Mutating a minibinder against a Paenibacillaceae inner spore coat protein

The target was an inner spore coat protein from Paenibacillaceae, possibly a single domain of it.

Target sequence: MLPHSYYIWPRQADYPPWPYAAGYPAYGYGNPVPERKYPTVNTSTLSQSILAFRKLMADGSQVLARLADKSFAHQVMSAAQAGNKLEVDRLMKSIGVSSIITTRYTPSSIILEIDPDIEGTPCCNLTMALKWGQ

Starting binder sequence: SDSAEEILKELIEFMKKYPGSGNYIKVSFAGLEFFFKASPPSIDDMQKVLKILIKFVDALEEEIKKS

Predicted starting complex, target first:
């Protein structure tokens, strides 16, 4: 179980939306994580969320490892710049992770949203933005 | 034997070093969001963030096993 002091929410600025439990106030985002209303902690539910999060981190790391390959990254960039959604989807599937990868792109960037796709466990999401092509 | 809290503090200090624009990671977990923005963009730095988050989850699981 996480202490209440680690509540995090989106920030409007570009600097990290880091938890402010250790001396930084929560501010600037409308409401803080409101009223500390995490779902009531159930040990089995938290354990399921941990498993999903591990899968998400492992799959995210594999995606990054593939994108570190210059040839693969070039193929993804070229397909995204051409608006070729079928080829981007084929390349993402070729990474071989079971998480669902959704892509959005501009001429100079790709945003990947990764969902561990574990039924009944909407615990977590990983978003990675990679800029290139300028 | 770092606790989950200590690992999060280390991540905070790591992320403070990279406040610029460029590649970024945003992770949500159990109502929390972690945001990291690299400058210049470095896939290796993004990998380090994921590895620290794995350590955090490992520490959290250990706390659950003790309860």
């Amino acid at each position: 179980m996480l202490p209440h002091s680690y509540y995090i929410w989106p920030r409007q600025a570009d600097y990290p939306p880091w938890p402010y439990a250790a001396g930084y106030p929560a501010y600037g985002y409308g409401n803080p994580v409101p009223e500390r209303k995490y779902p009531t902690v159930n040990t089995s539910t938290l354990s399921q969320s941990i498993l999903a999060f591990r899968k998400l981190m492992a799959d995210g790391s594999q995606v990054l490892a593939r994108l570190a390959d210059k040839s693969f990254a070039h193929q993804v960039m070229s397909a995204a710049q051409a608006g070729n959604k079928l080829e981007v989807d084929r390349l993402m599937k070729s990474i071989g992770v079971s998480s669902i990868i959704t892509t959005r792109y501009t001429p100079s960037s790709i945003i990947l949203e990764i969902d561990p796709d574990i039924e009944g466990t909407p615990c977590c999401n990983l978003t990675m933005a990679l800029k290139w092509g300028q | 034997s770092d606790s989950a809290e200590e690992i999060l503090k280390e991540l905070i200090e790591f992320m403070k070093k990279y406040p610029g624009s460029g590649n970024y990671i945003k992770v949500s977990f159990a109502g929390l969001e972690f945001f990291f923005k690299a400058s210049p963009p470095s896939i290796d730095d993004m990998q380090k963030v994921l590895k620290i988050l794995i350590k955090f989850v490992d520490a959290l699981e250990e706390e659950i096993k003790k309860s």

All structures and changes in binding described here were predicted, and none was measured.

The first variant, Gly22Asp, was predicted to be tolerated, scoring about level with the starting design. In a binder loop, the glycine had only grazed target Lys131, whereas the aspartate lay against it and formed a salt bridge. The pose shifted, and binder Tyr24 reached target Thr127. An exposed charge pair often gains little over contact with water, which may be why the starting design remained the incumbent.

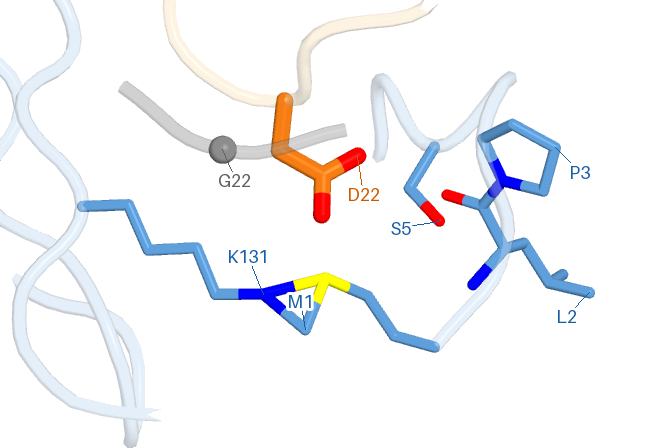
Gly22Asp is shown with target Lys131 and Ser5, with the old side chain in gray, the new one in orange and target residues in blue. These views use one predicted model apiece and draw its polar contacts as dashes; the description keeps to bonds found in a majority of the models.

With Gly31Pro + Leu32Arg, the modelled interface improved. Neither glycine nor proline at binder loop position 31 made a lasting contact, and position 32 traded a faint touch on target Tyr6 for one on target Tyr27. As the pose adjusted, binder Phe29 gained target Cys123 and binder Leu50 lost target Met57. Proline may have stiffened the loop, or arginine may have suited an exposed site, but the two effects could not be separated. Both mutations were carried forward.

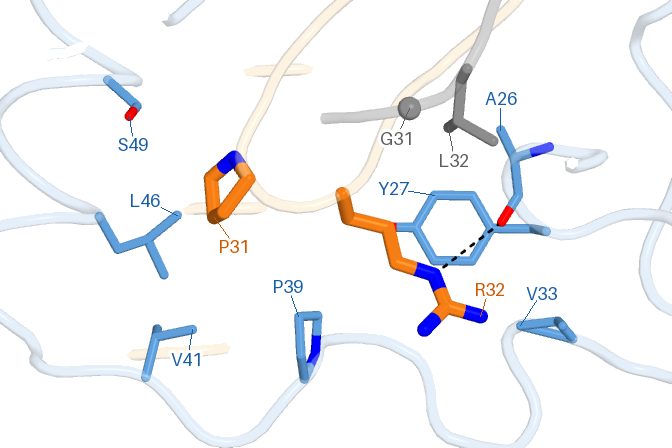
Gly31Pro + Leu32Arg is shown near target Tyr27, Leu46 and Ser49, with the old binder laid onto the new pose.

Phe36Arg was predicted to be severely damaging. The phenylalanine, on the binder's second strand, had rested against target Ile8, and with arginine no reliable complex emerged. A charged side chain is a poor partner for isoleucine and might also have disturbed the binder's own core.

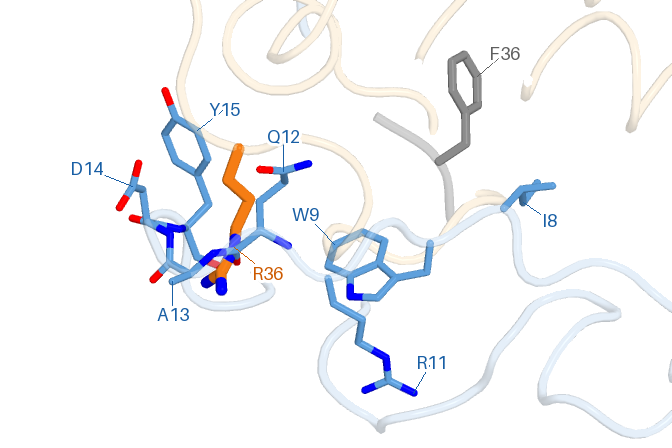
Phe36Arg is shown near target Ile8 and Trp9, with the variant laid onto the earlier design's pose.

Ile43Trp was far inferior to the incumbent by the score. From the binder's second helix, isoleucine had fitted against target Leu64, Leu67 and Ala68. The tryptophan variant could not be placed with confidence, suggesting that this nonpolar patch lacked room for an indole ring.

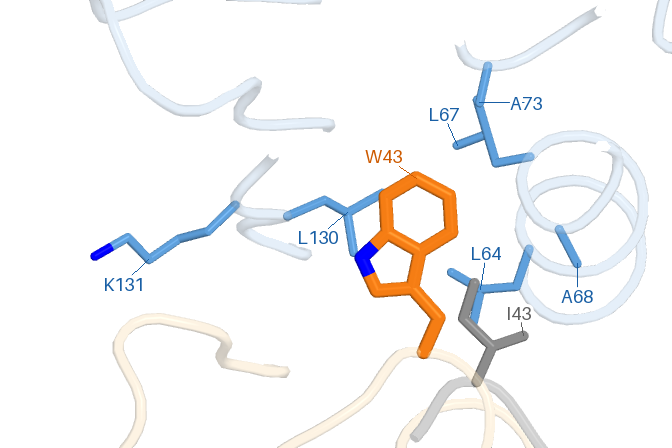
Ile43Trp is shown with target Leu64, Leu67 and Ala68.

Ile43Leu left the score essentially unchanged. In a shifted pose, leucine kept target Leu67 and Ala68 and exchanged target Leu64 for Leu130. Taken with the tryptophan result, this suggested that size mattered more here than the exact branching of the side chain. The incumbent kept its isoleucine.

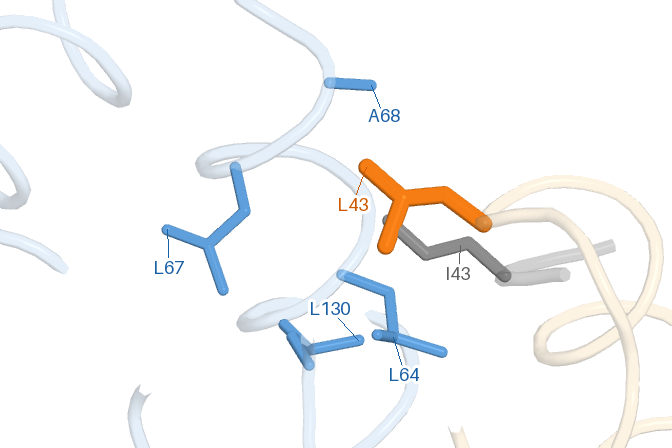
Ile43Leu is shown with target Leu64, Leu67, Ala68 and Leu130.

Glu5Ala was predicted to be neutral and was not adopted. Neither residue at this position in the binder's first helix engaged the target consistently. The pose moved and binder Tyr24 again picked up target Thr127, without evident benefit.

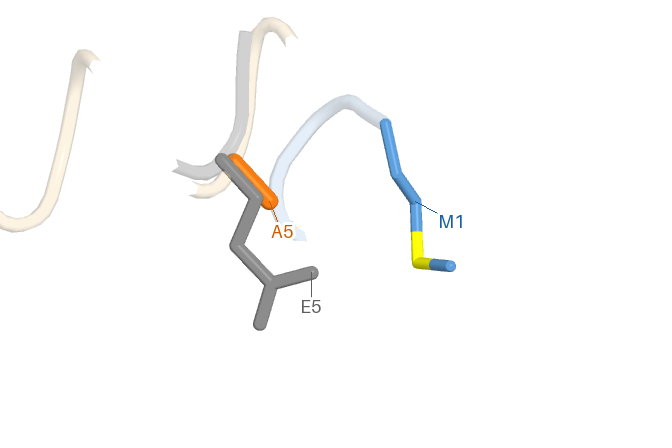
Glu5Ala is shown with target Met1, with the old binder laid onto the new pose.

The modelled interface deteriorated with Asn23Trp + Leu50Phe. Binder Asn23, in a loop, had lain on target Leu130 and hydrogen-bonded to the backbone of target Lys131. Binder Leu50, in the second helix, had nestled among target Gly60, Ser61, Leu64 and Leu126. The variant had no dependable pose. Either aromatic ring could have crowded its site, so neither could be blamed individually.

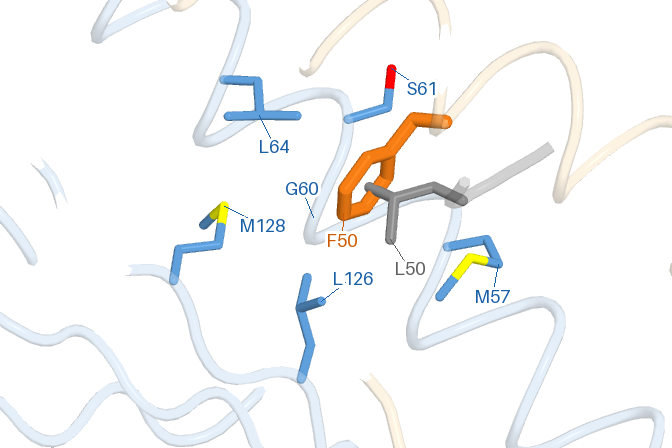
Leu50Phe is shown with target Gly60, Ser61, Leu64 and Leu126.

Phe34Asp scored far below the incumbent. This phenylalanine on the binder's second strand had only brushed target Ile8, yet replacing it left the placement of the binder uncertain. So slight a contact did not explain the loss. The ring may have supported the binder's fold, in which a buried carboxylate would be costly.

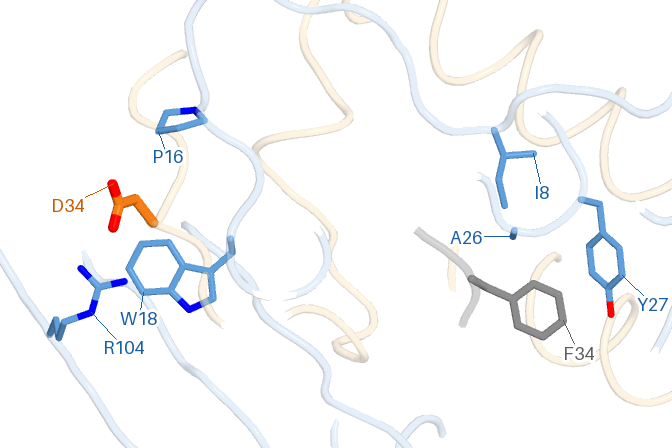
Phe34Asp is shown near target Ile8, Trp18 and Tyr27, with the variant laid onto the earlier design's pose.

Met15Glu was predicted to be strongly advantageous. The methionine, in the binder's first helix, had made a marginal contact with target Ile8, and the glutamate made no persistent one. In the shifted pose, binder Ile25 packed against target Leu126 and Met128 and binder Pro31 reached target Ser49, while binder Phe29 lost target Cys123. The benefit therefore seemed indirect, perhaps because a water-friendly residue here let the first strand settle better. This variant became the incumbent.

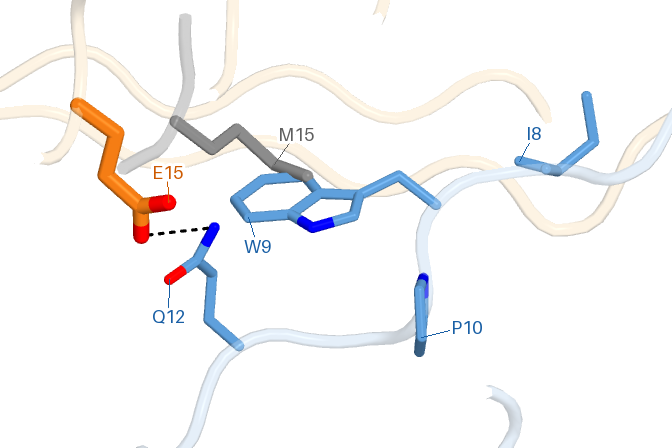
Met15Glu is shown near target Ile8, Trp9, Pro10 and Gln12.

Met46Glu made the modelled interface deteriorate sharply. From the binder's second helix, methionine had spanned target Leu64, Met128 and Leu130, whereas glutamate retained only Leu64. Binder Phe29 regained target Cys123, but binder Asn23 lost target Leu130 and binder Pro31 lost target Ser49. The likely cost was placing a charge in a hydrophobic hollow between the target's helix and strand.

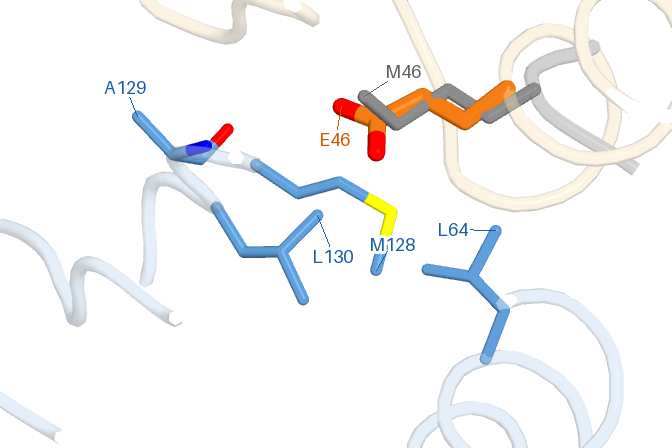
Met46Glu is shown with target Leu64, Met128 and Leu130.

By the score, Tyr24Met + Pro31Gly was greatly inferior. On the binder's first strand, methionine preserved tyrosine's backbone hydrogen bond and packing with target Ala129. The loop proline had rested on target Leu46 and Ser49, but glycine merely skimmed target Cys123. Binder Ile25 lost target Leu126 and Met128 and binder Ala30 lost its packing on target Cys123, although binder Leu50 recovered target Met57. A looser loop was a plausible cause, but so was the loss of the tyrosine ring.

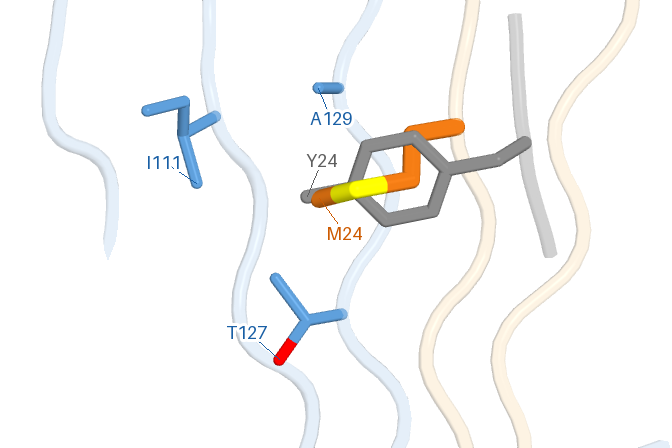
Tyr24Met is shown with target Ile111, Thr127 and Ala129.

Val57Ala proved superior by the score. In the binder's second helix, valine had contacted target Ile50, Phe53 and Arg54, and alanine kept the latter two. The pose shifted, bringing binder Val27 onto target Met57, binder Phe29 onto target Cys123 and binder Ile54 onto target Arg54. Binder Ala30, Pro31 and Leu53 gave up packing on target Cys123, Ser49 and Phe53, respectively. Alanine is smaller and favors helices more than valine does, so it may have let the helices seat more comfortably. It joined the incumbent.

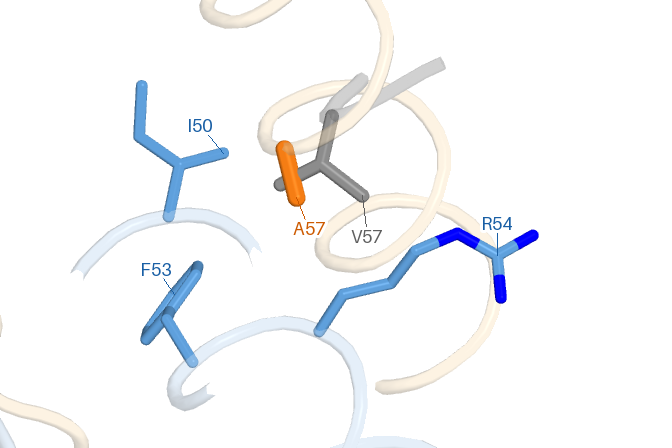
Val57Ala is shown with target Ile50, Phe53 and Arg54.

For Asn23Met, the predicted damage was large. Methionine lay against target Leu130 and Lys131 but could not reproduce asparagine's hydrogen bond to the Lys131 backbone. In the altered pose, binder Phe29 lost target Ile50 and binder Pro31 lost target Leu46 and Cys123. Gains along the binder's second helix, including a salt bridge from its Glu61 to target Arg54, did not compensate. The amide appeared to help anchor this end of the first strand.

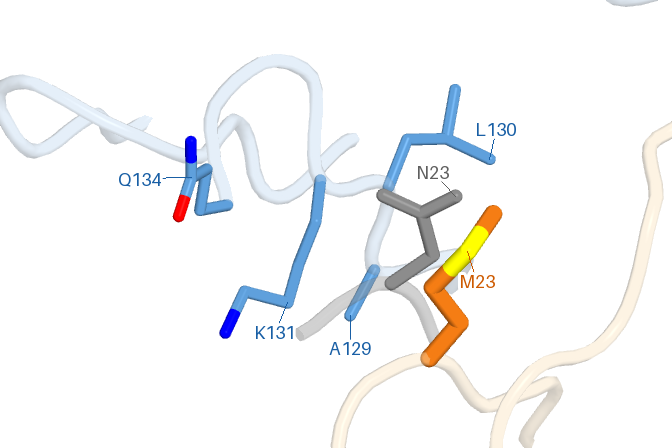
Asn23Met is shown with target Ala129, Leu130 and Lys131.

Val27Thr + Leu50Arg brought a steep deterioration in the modelled interface, and no trustworthy pose was found. Binder Val27, on the first strand, had covered target Phe53 and Met57, while binder Leu50 had sat by target Gly60, Ser61, Leu64 and Leu126. Both mutations put polar groups into largely hydrophobic surroundings, and their separate costs remained unknown.

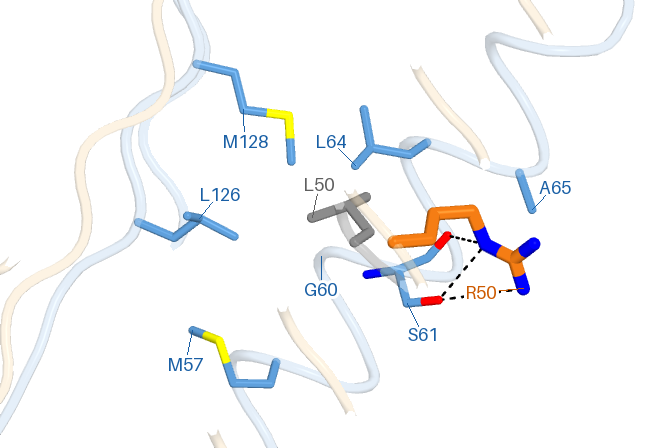
Leu50Arg is shown with target Gly60, Ser61, Leu64 and Leu126.

Phe35Met + Phe56Leu was predicted to be highly damaging. On the binder's second strand, Phe35 had lightly touched target Ser5 and Tyr6, and methionine held no regular contact. In the second helix, position 56 swapped glancing contacts with target Tyr7 and Phe53 for packing on target Trp18. The pose shifted, and despite some new packing elsewhere, binder Ser28 lost a hydrogen bond to the backbone of target Asn125 and binder Pro31 left target Leu46. Either phenylalanine might have been bracing the binder's core.

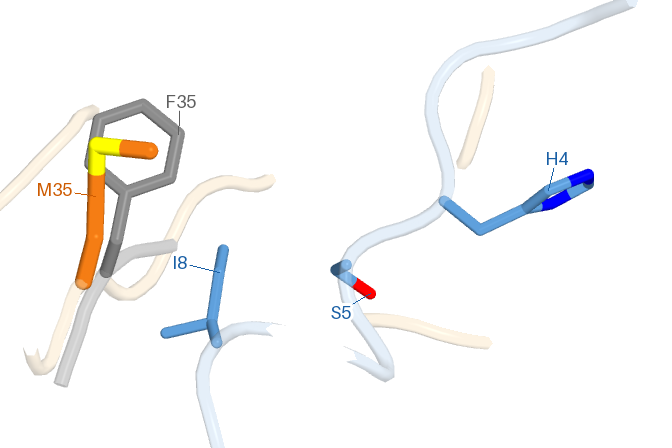
Phe35Met is shown near target His4, Ser5 and Ile8.

Asn23Leu was inferior by the score, though less drastically than Asn23Met. Leucine abandoned target Leu130 and the hydrogen bond to target Lys131, settling on target Leu126 and Met128. The strand pairing slipped: binder Tyr24 now bonded to the backbone of target Thr127 instead of Ala129, which was taken over by binder Gly22. Binder Ile25 moved from target Met128 to Met57. Like methionine and tryptophan, leucine lacks the side-chain amide that seemed to secure this loop.

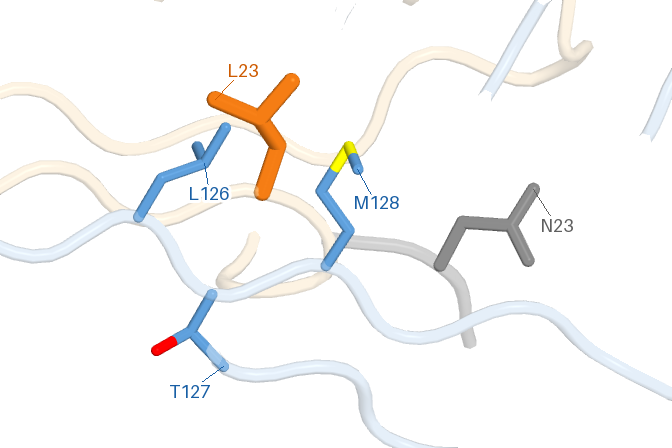
Asn23Leu is shown with target Leu126, Thr127 and Met128, with the old binder laid onto the new pose.

Gln47Arg was tolerated in the prediction, with no appreciable change in score. From the binder's second helix, arginine preserved glutamine's hydrogen bonds to the backbone and side chain of target Ser61. It still packed on target Leu64 and traded packing on Ser61 for Ala65, while binder Leu50 lost target Leu64. Either long hydrogen-bond donor apparently sufficed, and the incumbent retained glutamine.

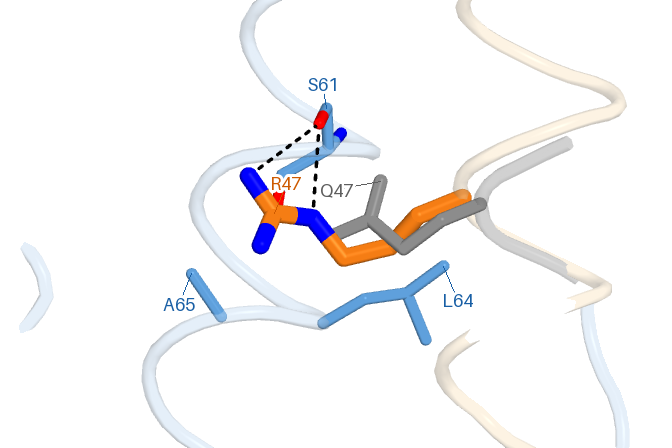
Gln47Arg is shown with target Ser61, Leu64 and Ala65.

Pro31Val + Leu53Lys was far inferior by the score. The binder's loop proline had contacted target Leu46 and Cys123, and Leu53 in its second helix had leaned on target Met57. No convincing arrangement of the complex remained. Valine may have relaxed the loop, or lysine may have brought charge into a nonpolar contact, and the pair did not distinguish between these.

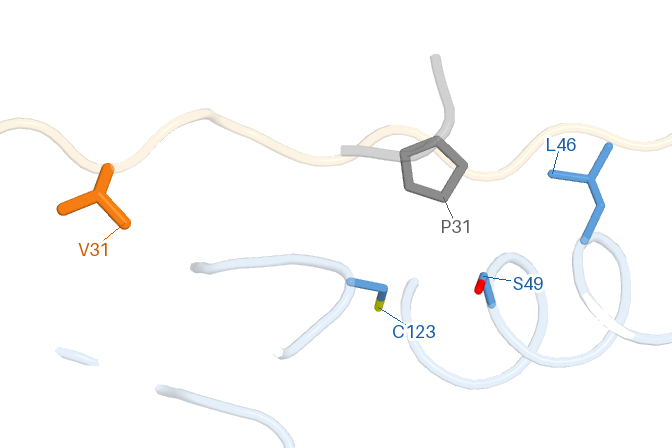
Pro31Val is shown with target Leu46, Ser49 and Cys123, with the variant laid onto the earlier design's pose.

The best design overall carried Met15Glu + Gly31Pro + Leu32Arg + Val57Ala. It scored far above the starting design, and its interface was predicted with confidence.

Final binder sequence: SDSAEEILKELIEFEKKYPGSGNYIKVSFAPREFFFKASPPSIDDMQKVLKILIKFADALEEEIKKS

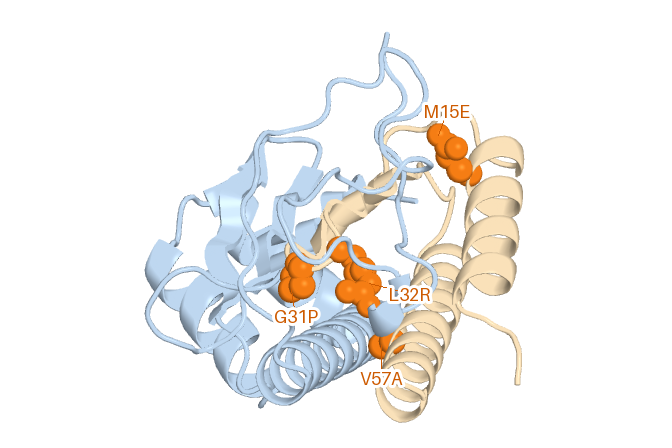
The whole final complex is shown with the target in pale blue, the binder in pale orange and the side chains that differ from the start as orange spheres.

Against this target, the predictions favored a binder that paired a strand with the target's strand and laid a helix along the target's helix. Binder Tyr24, Lys26, Ser28 and Ala30 made backbone hydrogen bonds to target Ala129, Thr127, Asn125 and Cys123. Between them, nonpolar Ile25, Val27 and Phe29 covered a surface including target Leu126, Met128, Phe53, Met57 and Ile50. Asparagine was preferred at binder position 23, bonding to the backbone of target Lys131. Proline at binder position 31 belonged to the best design, although it was never tested alone.

On the binder's second helix, the predictions favored isoleucine or leucine at 43, methionine over glutamate at 46, and glutamine or arginine at 47 facing target Ser61. Alanine was preferred to valine at 57, opposite target Phe53 and Arg54, and binder Asp58 formed a salt bridge with that arginine. The leucines at binder positions 50 and 53 looked worth keeping, though they were only changed in paired mutations. Away from the main contact, glutamate was strongly favored over methionine at binder position 15. The predictions argued against a bulky ring at binder position 43, hydrophobic replacements for Asn23, and charge at 34, 36 or 46, even where the original side chain had scarcely met the target.